Substitutions in a minibinder against an AC2 family protein

The target was an AC2 (proteasome assembly chaperone) family protein from Microbacteriaceae, possibly a single domain of it.

Target sequence: MTGPMRGKILLVAFEGWTDAGDAASEALRLVIREAELEPIDSIPTEQFHDYTFVRPIVRRNDEGKRTLAWPETLFLAPTKPSKQASIAEDAGFDMVDSVDGSLYALLGIEPNRNWTLFTQTVIDLVQRYDIDSIVFLGSMLADVPHTRSTPVHVTSDDAALRELLDVARSEYEGPAGIMTMISMEAAEVDIPSVSIWASVPHYVHSAPVPKATVALLDRLGEIIDYAPPLGDLPEEVREWESGVSEFASQDEEMRAYIDMLEERRDTVDSPKASGEALAKEFERFLQQRRDSDAQADQAEGDASSDDDTPPEDAPPV

Starting binder sequence: MSPELKRKLAVLRPKFRKAKAAAKKAAKDGDLEGFLKHKEEAEDYISEMWGEYQKELKERRANQ

In silico complex, binder last:
Amino acid sequence: MTGPMRGKILLVAFEGWTDAGDAASEALRLVIREAELEPIDSIPTEQFHDYTFVRPIVRRNDEGKRTLAWPETLFLAPTKPSKQASIAEDAGFDMVDSVDGSLYALLGIEPNRNWTLFTQTVIDLVQRYDIDSIVFLGSMLADVPHTRSTPVHVTSDDAALRELLDVARSEYEGPAGIMTMISMEAAEVDIPSVSIWASVPHYVHSAPVPKATVALLDRLGEIIDYAPPLGDLPEEVREWESGVSEFASQDEEMRAYIDMLEERRDTVDSPKASGEALAKEFERFLQQRRDSDAQADQAEGDASSDDDTPPEDAPPV
Amino acid sequence: MSPELKRKLAVLRPKFRKAKAAAKKAAKDGDLEGFLKHKEEAEDYISEMWGEYQKELKERRANQ
């Protein structure tokens, strides 16, 4: 990687399909809070959301009056950009400059309808505020254990960003999420983007996964040269990991499933792994698919040939 | 473990075991589509049980 992204950078996350374990939305919320970004614009939800799925919330304001909180998509900007630059300079970090390289955020809930109009509205905001580039944050379900490093996958369809960041092009083909549509339309107006995706274990997705949030923040910090204070998050990660392990230890079949995932990850992540070693593992995988199912009865069912297939419900951008 | 959590897990655990057994049978039969379906079902049941377990852990911490 020859350098971080520069200029006005829009960080984007959507709750919903692209936000397994709330990992991406929570990562962006931490950045919004620590960089002191404030809402300066929004996309109203009436044309884009089905209120039977995403209801407005009744709240009382500071005056005690009942008001409705609508599930808007918020566009947030720095209000005190010197704090970001000052913290980075004091810590020796090379930060996005508050004058020329401010961090912006777009946070919302994935729309249910009118995606073309929603996407154009996002592009209008990007152009209105002179955004130079976009970083998408997402999280997807994967066959990974909770006890190992969270895989983070970074891609860009922009050749200059791929060279700058030393990342690959996405090879994904399949159902598109809203972030894919925004990325494609931004490219049509010469606004490049990069997508950062964390892998979340399938068996813990019904609750927040703070380990994936930290993994996204770590990788994001390298890409945009910004390391926000994590506060209690590292302790939350330790407590989360320990809690899942304690839960799983109460059932022999759950423990065995997780053991299989750990063994597979250890093979892929081994410092001794080579092209030849990986090719042999892949060949064994293909052999198991062609061979008799009697071998599957002696292996745990979760160890069979398709654990590496990407999930359909969280496409990479 | 509270009696409420025990009841919820008692309903979910047999469903997990059934889904895992179905996934194992599909793998034995060379049924790729069935294997992926039942594996996902088994994982969803684990996740649902974890969600209930985590709620109790949070309640215990809140009551301390």

Every structure and every effect on binding described here came from computation, not from experiment.

The first mutant was I46L, in the binder's second helix, where Ile46 lay against target Tyr203 and Met254. This substitution was expected to weaken the complex. Leu46 kept those partners and reached target Phe247, but the pose shifted, and binder Phe16 came away from target Glu253 and Met254. Moving the branch point of the side chain may have cost more in neighboring packing than it gained locally. The starting design remained the baseline.

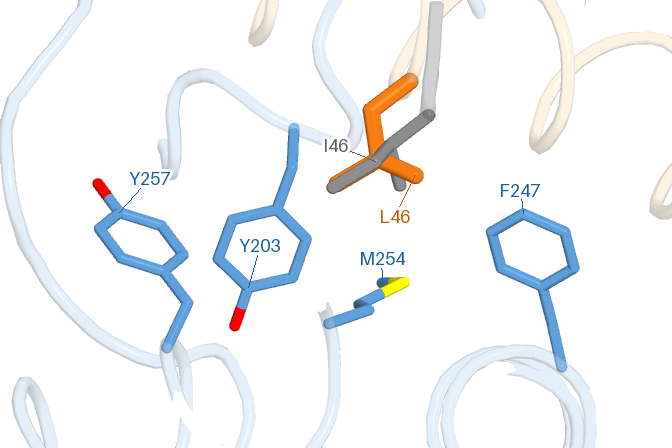
I46L, with the old side chain in gray, the new one in orange, and target Tyr203, Phe247, Met254 and Tyr257 in blue. Only one of the repeated predictions is pictured each time, with dashes for its possible hydrogen bonds; the text goes by what most predictions agree on, which may be fewer bonds.

L36F/E43R/D44N altered the second helix. Binder Leu36 had no lasting contact, and Asp44 only grazed target His205. Glu43 packed against and hydrogen-bonded to target His202 and Tyr257, close to the like charge of Asp143. The predicted outcome was a large loss of binding. No reliable pose emerged, so the damage could not be traced to any one substitution.

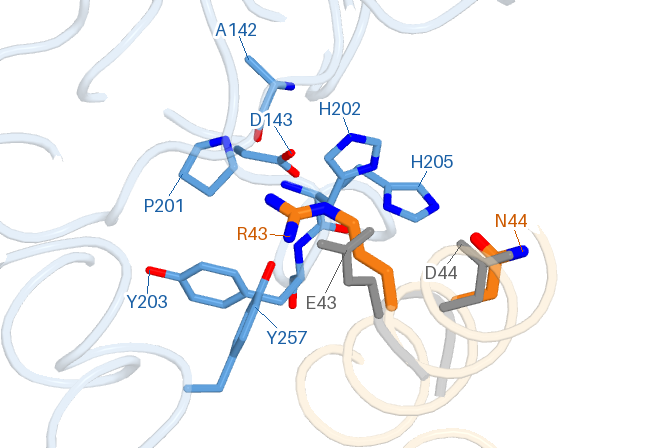
E43R and D44N laid onto the earlier design's pose, with target residues including Asp143, His202, His205 and Tyr257.

F16L/K24E/M49E involved both helices. Binder Phe16 rested on target Glu253 and Met254, Lys24 brushed Ala296, Asp297 and Ala299, and Met49 packed against Phe247 and Met254. This mutant was predicted to bind far more weakly than the baseline, and it too could not be placed with confidence. A charge facing a hydrophobic patch at position 49 was one plausible cause, though the smaller residue at 16 or the charge reversal at 24 could also have mattered.

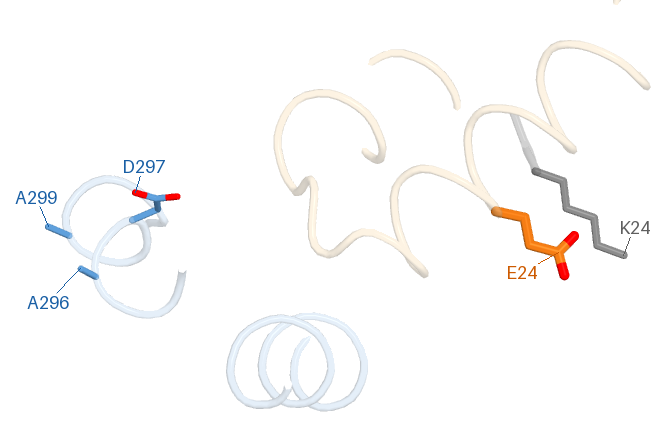
K24E with target Ala296, Asp297 and Ala299.

Y53K replaced a second-helix tyrosine that packed on target Phe247 and hydrogen-bonded to Glu246 and Gln250. It was expected to loosen the complex. Lys53 still touched Phe247 but made neither hydrogen bond, and in the shifted pose binder Arg61 lost its salt bridge to target Glu239. A charged, flexible side chain was probably a poorer cover for the phenylalanine ring.

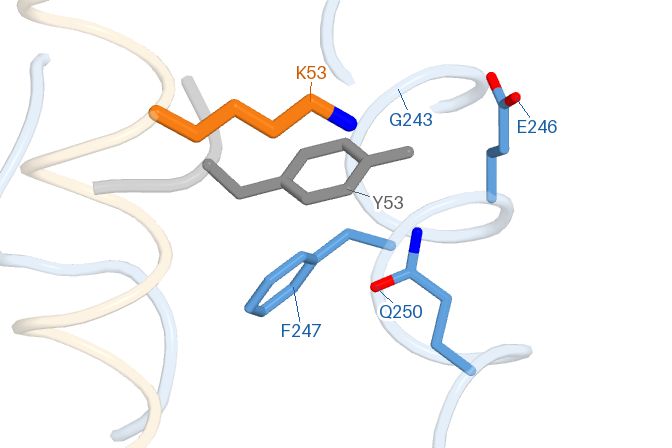
Y53K with target Gly243, Glu246, Phe247 and Gln250.

I46W returned to the isoleucine that sat against target Tyr203 and Met254. The computed outcome was a gain in binding. Trp46 retained both partners and extended to target Phe247 and Ala248. As the pose adjusted, binder Lys20 formed a salt bridge with target Glu253, and Glu40 and Asp44 engaged His202, although Arg13 lost its salt bridge to Asp251. The broad indole ring seemed to fill a hydrophobic pocket that isoleucine and leucine had only partly occupied. This mutant became the baseline.

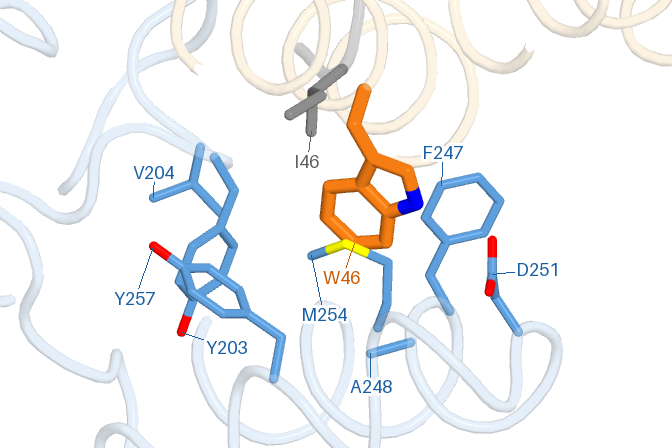
I46W with target Tyr203, Val204, Phe247, Ala248, Asp251, Met254 and Tyr257.

K20F/H38A/Q54M came next. In the first helix, binder Lys20 packed against target Glu253 and paired with its charge. In the second, His38 had no steady partner, and Gln54 skimmed target Ala207, Pro208 and Trp240. The mutant was predicted to bind more strongly than the baseline. Phe20 gave up the salt bridge but packed on target Glu253, Tyr257 and Phe282, Met54 settled on Trp240, and Ala38 stayed out of contact. The pose moved, bringing binder Ala23 and Lys24 onto target Phe282 and restoring the salt bridge between Arg13 and target Asp251. Wider hydrophobic coverage was a likely reason, but no single substitution could be credited. All three were carried into the new baseline alongside I46W.

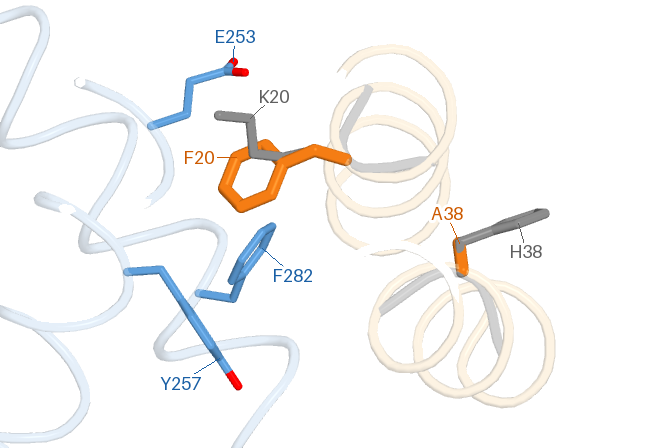
K20F and H38A, with the old binder laid onto the new pose and target Glu253, Tyr257 and Phe282 drawn.

R13K/S47R/M54V touched separate parts of the interface. Binder Arg13 formed the salt bridge to target Asp251, and Met54 lay on Trp240. Ser47 nestled against target Tyr203 and Val204, with a backbone hydrogen bond to Tyr203 and another hydrogen bond to Ser206. The set was expected to weaken the complex greatly. Lys13 held no steady contact, and Val54 met target Ala207 instead of Trp240. Arg47 found contacts along the target loop from His202 to Ser206 but lost the backbone pairing with Tyr203, and the pose shifted. Arginine may have been too bulky for so close an approach, though its effect could not be separated from the others.

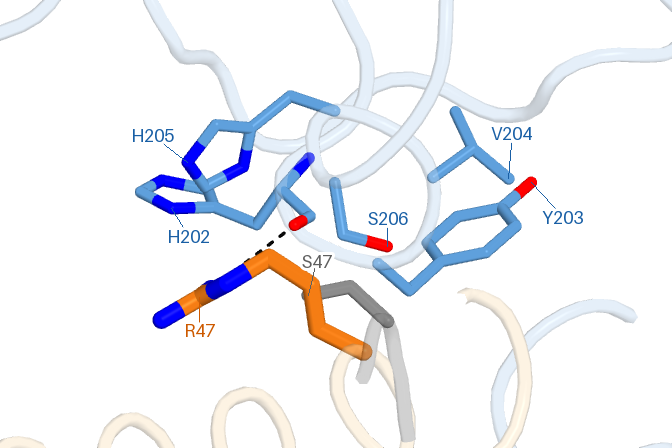
S47R with the target loop from His202 to Ser206.

W46L replaced the tryptophan, which by then touched target Tyr203, Val244, Phe247, Ala248 and Met254. The predicted result was a loss of binding. Leu46 reached only Tyr203 and Met254, and in the altered pose binder Phe16 left target Met254. This supported the inference that the pocket favored a large aromatic side chain.

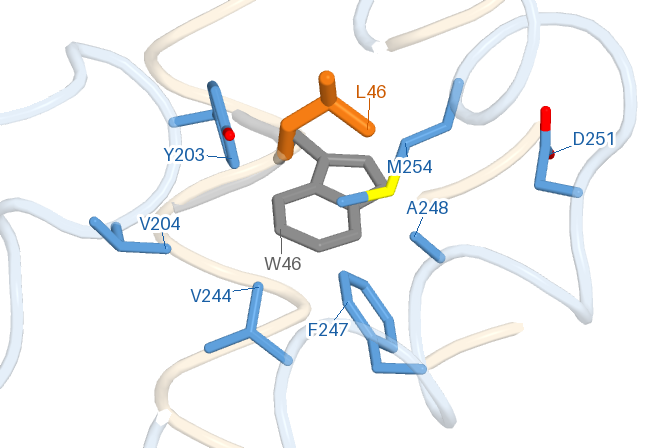
W46L with target residues including Tyr203, Val244, Phe247, Ala248 and Met254.

A23P changed a first-helix alanine that packed on target Phe282. The mutant was predicted to bind less well than the baseline. Pro23 made no stable contact, binder Lys24 also lost Phe282, and Ser47 lost its backbone bond to target Tyr203. Proline lacks the amide hydrogen used in helical bonding, and it may have distorted the stretch facing Phe282.

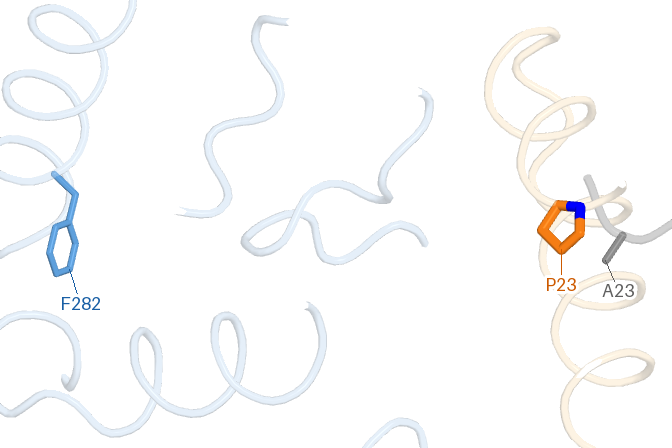
A23P with target Phe282.

A23P/D44E/Y53L combined that proline with two second-helix substitutions. In the baseline, binder Ala23 touched target Phe282, Asp44 hydrogen-bonded to His202, and Tyr53 packed on Phe247. The combination was expected to weaken the complex sharply. The binder adopted a different pose, with Leu53 against target Ala160 and Leu164 and no steady partner for Pro23 or Glu44. The proline probably contributed, having been unfavorable alone, but the shares of the other two were unresolved.

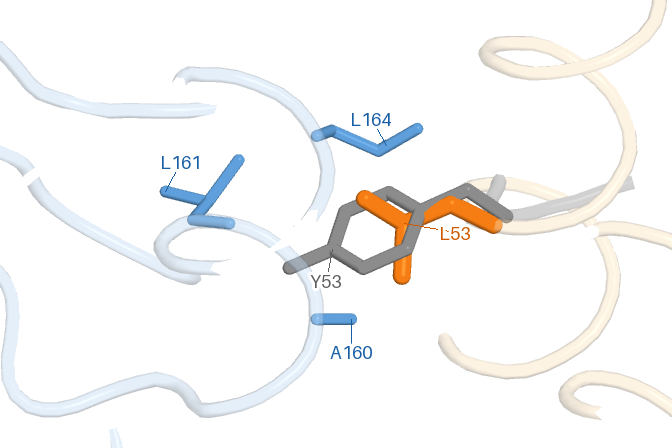
Y53L, with the old binder laid onto the new pose and target Ala160, Leu161 and Leu164 drawn.

L36P put a proline in the second helix, where Leu36 made only glancing contact with target Gly275. The computed outcome was no real change in binding. Pro36 had no lasting partner, while binder Phe20 picked up target Leu286. The leucine apparently added little to the interface, although the contacts did not explain why proline was tolerated in this helix. The baseline was kept.

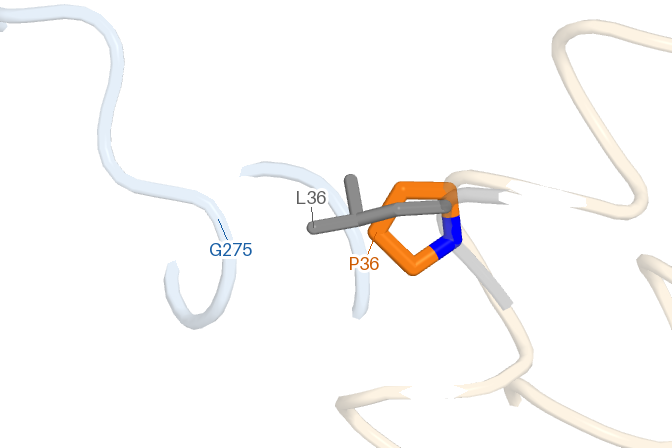
L36P with target Gly275.

Y53M revisited binder Tyr53, whose only steady partner in this baseline was target Phe247. The mutant was predicted to bind on par with the baseline and was not adopted. Met53 packed on the same ring, suggesting that a long, uncharged side chain could do this job without being aromatic.

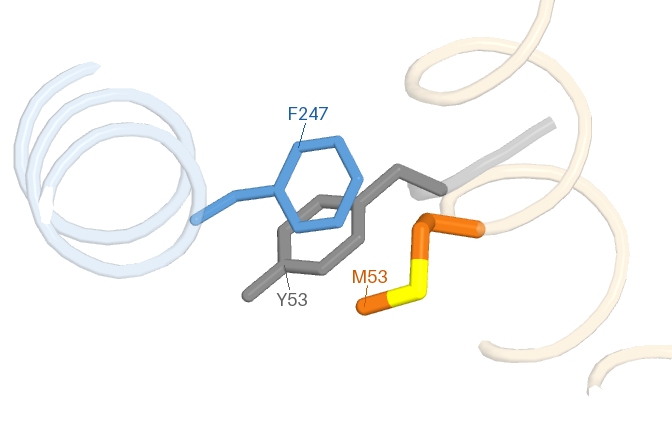
Y53M with target Phe247.

E43V replaced the binder glutamate that packed on target His202, Tyr203 and Tyr257, hydrogen-bonded to Tyr257, and sat near Asp143. It was expected to leave the strength of the complex about the same. Val43 preserved the packing while shedding both the hydrogen bond and the like-charge pairing, changes that may have offset each other. Glu43 stayed in the baseline.

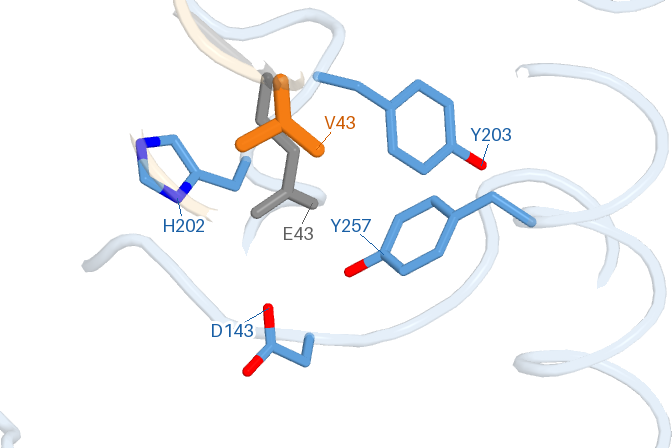
E43V with target Asp143, His202, Tyr203 and Tyr257.

W50F reduced the size of a second-helix aromatic that lay across target Val204, Gly243, Val244 and Phe247. The predicted outcome was essentially unchanged binding. Phe50 covered the same residues and also touched target Trp240, so a single ring appeared sufficient here. Trp50 was retained.

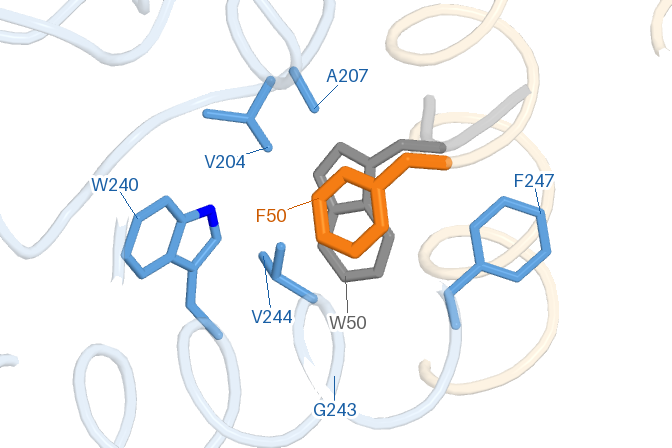
W50F with target Val204, Ala207, Trp240, Gly243, Val244 and Phe247.

The best design overall was K20F/H38A/I46W/Q54M. It had a confidently modelled interface and was predicted to bind far better than the starting design.

Final binder sequence: MSPELKRKLAVLRPKFRKAFAAAKKAAKDGDLEGFLKAKEEAEDYWSEMWGEYMKELKERRANQ

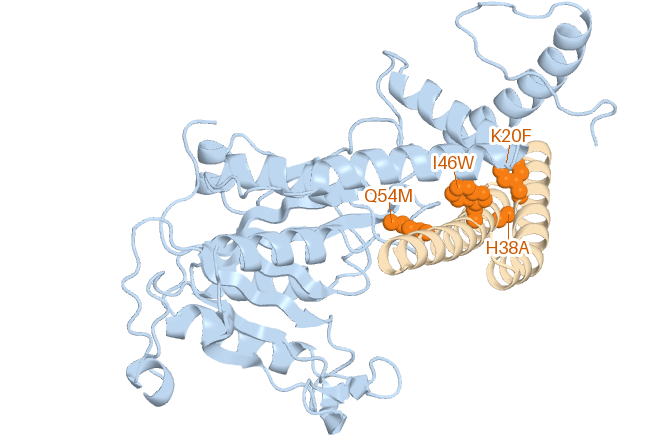
The final complex, with the target in pale blue, the binder in pale orange, and the side chains that differ from the start as orange spheres.

For this target, the predictions favored hydrophobic coverage of the surface around its Tyr203, Val244, Phe247 and Met254. The clearest preference was for tryptophan at binder position 46, over isoleucine or leucine. Position 50 accepted tryptophan or phenylalanine, and position 53 accepted tyrosine or methionine against target Phe247. Binder Phe16 and Met49 completed this patch. Phe20, reaching target Tyr257 and Phe282, and Met54, on target Trp240, were favored as part of a combined change, and binder Ala23 and Phe35 also packed on Phe282.

Around this core, the favored design kept a small Ser47 against the target's Tyr203 loop, with salt bridges from binder Arg13, Lys24, Lys39 and Arg61 to target Asp251, Glu253, Asp143 and Glu239, respectively. Most of these were not tested singly. Position 43 took glutamate or valine, and position 36 mattered little. The predictions argued against leucine at 46, lysine at 53 and proline at 23. Arginine at 43 or 47 and glutamate at 49 also warranted caution, though each appeared only alongside other substitutions.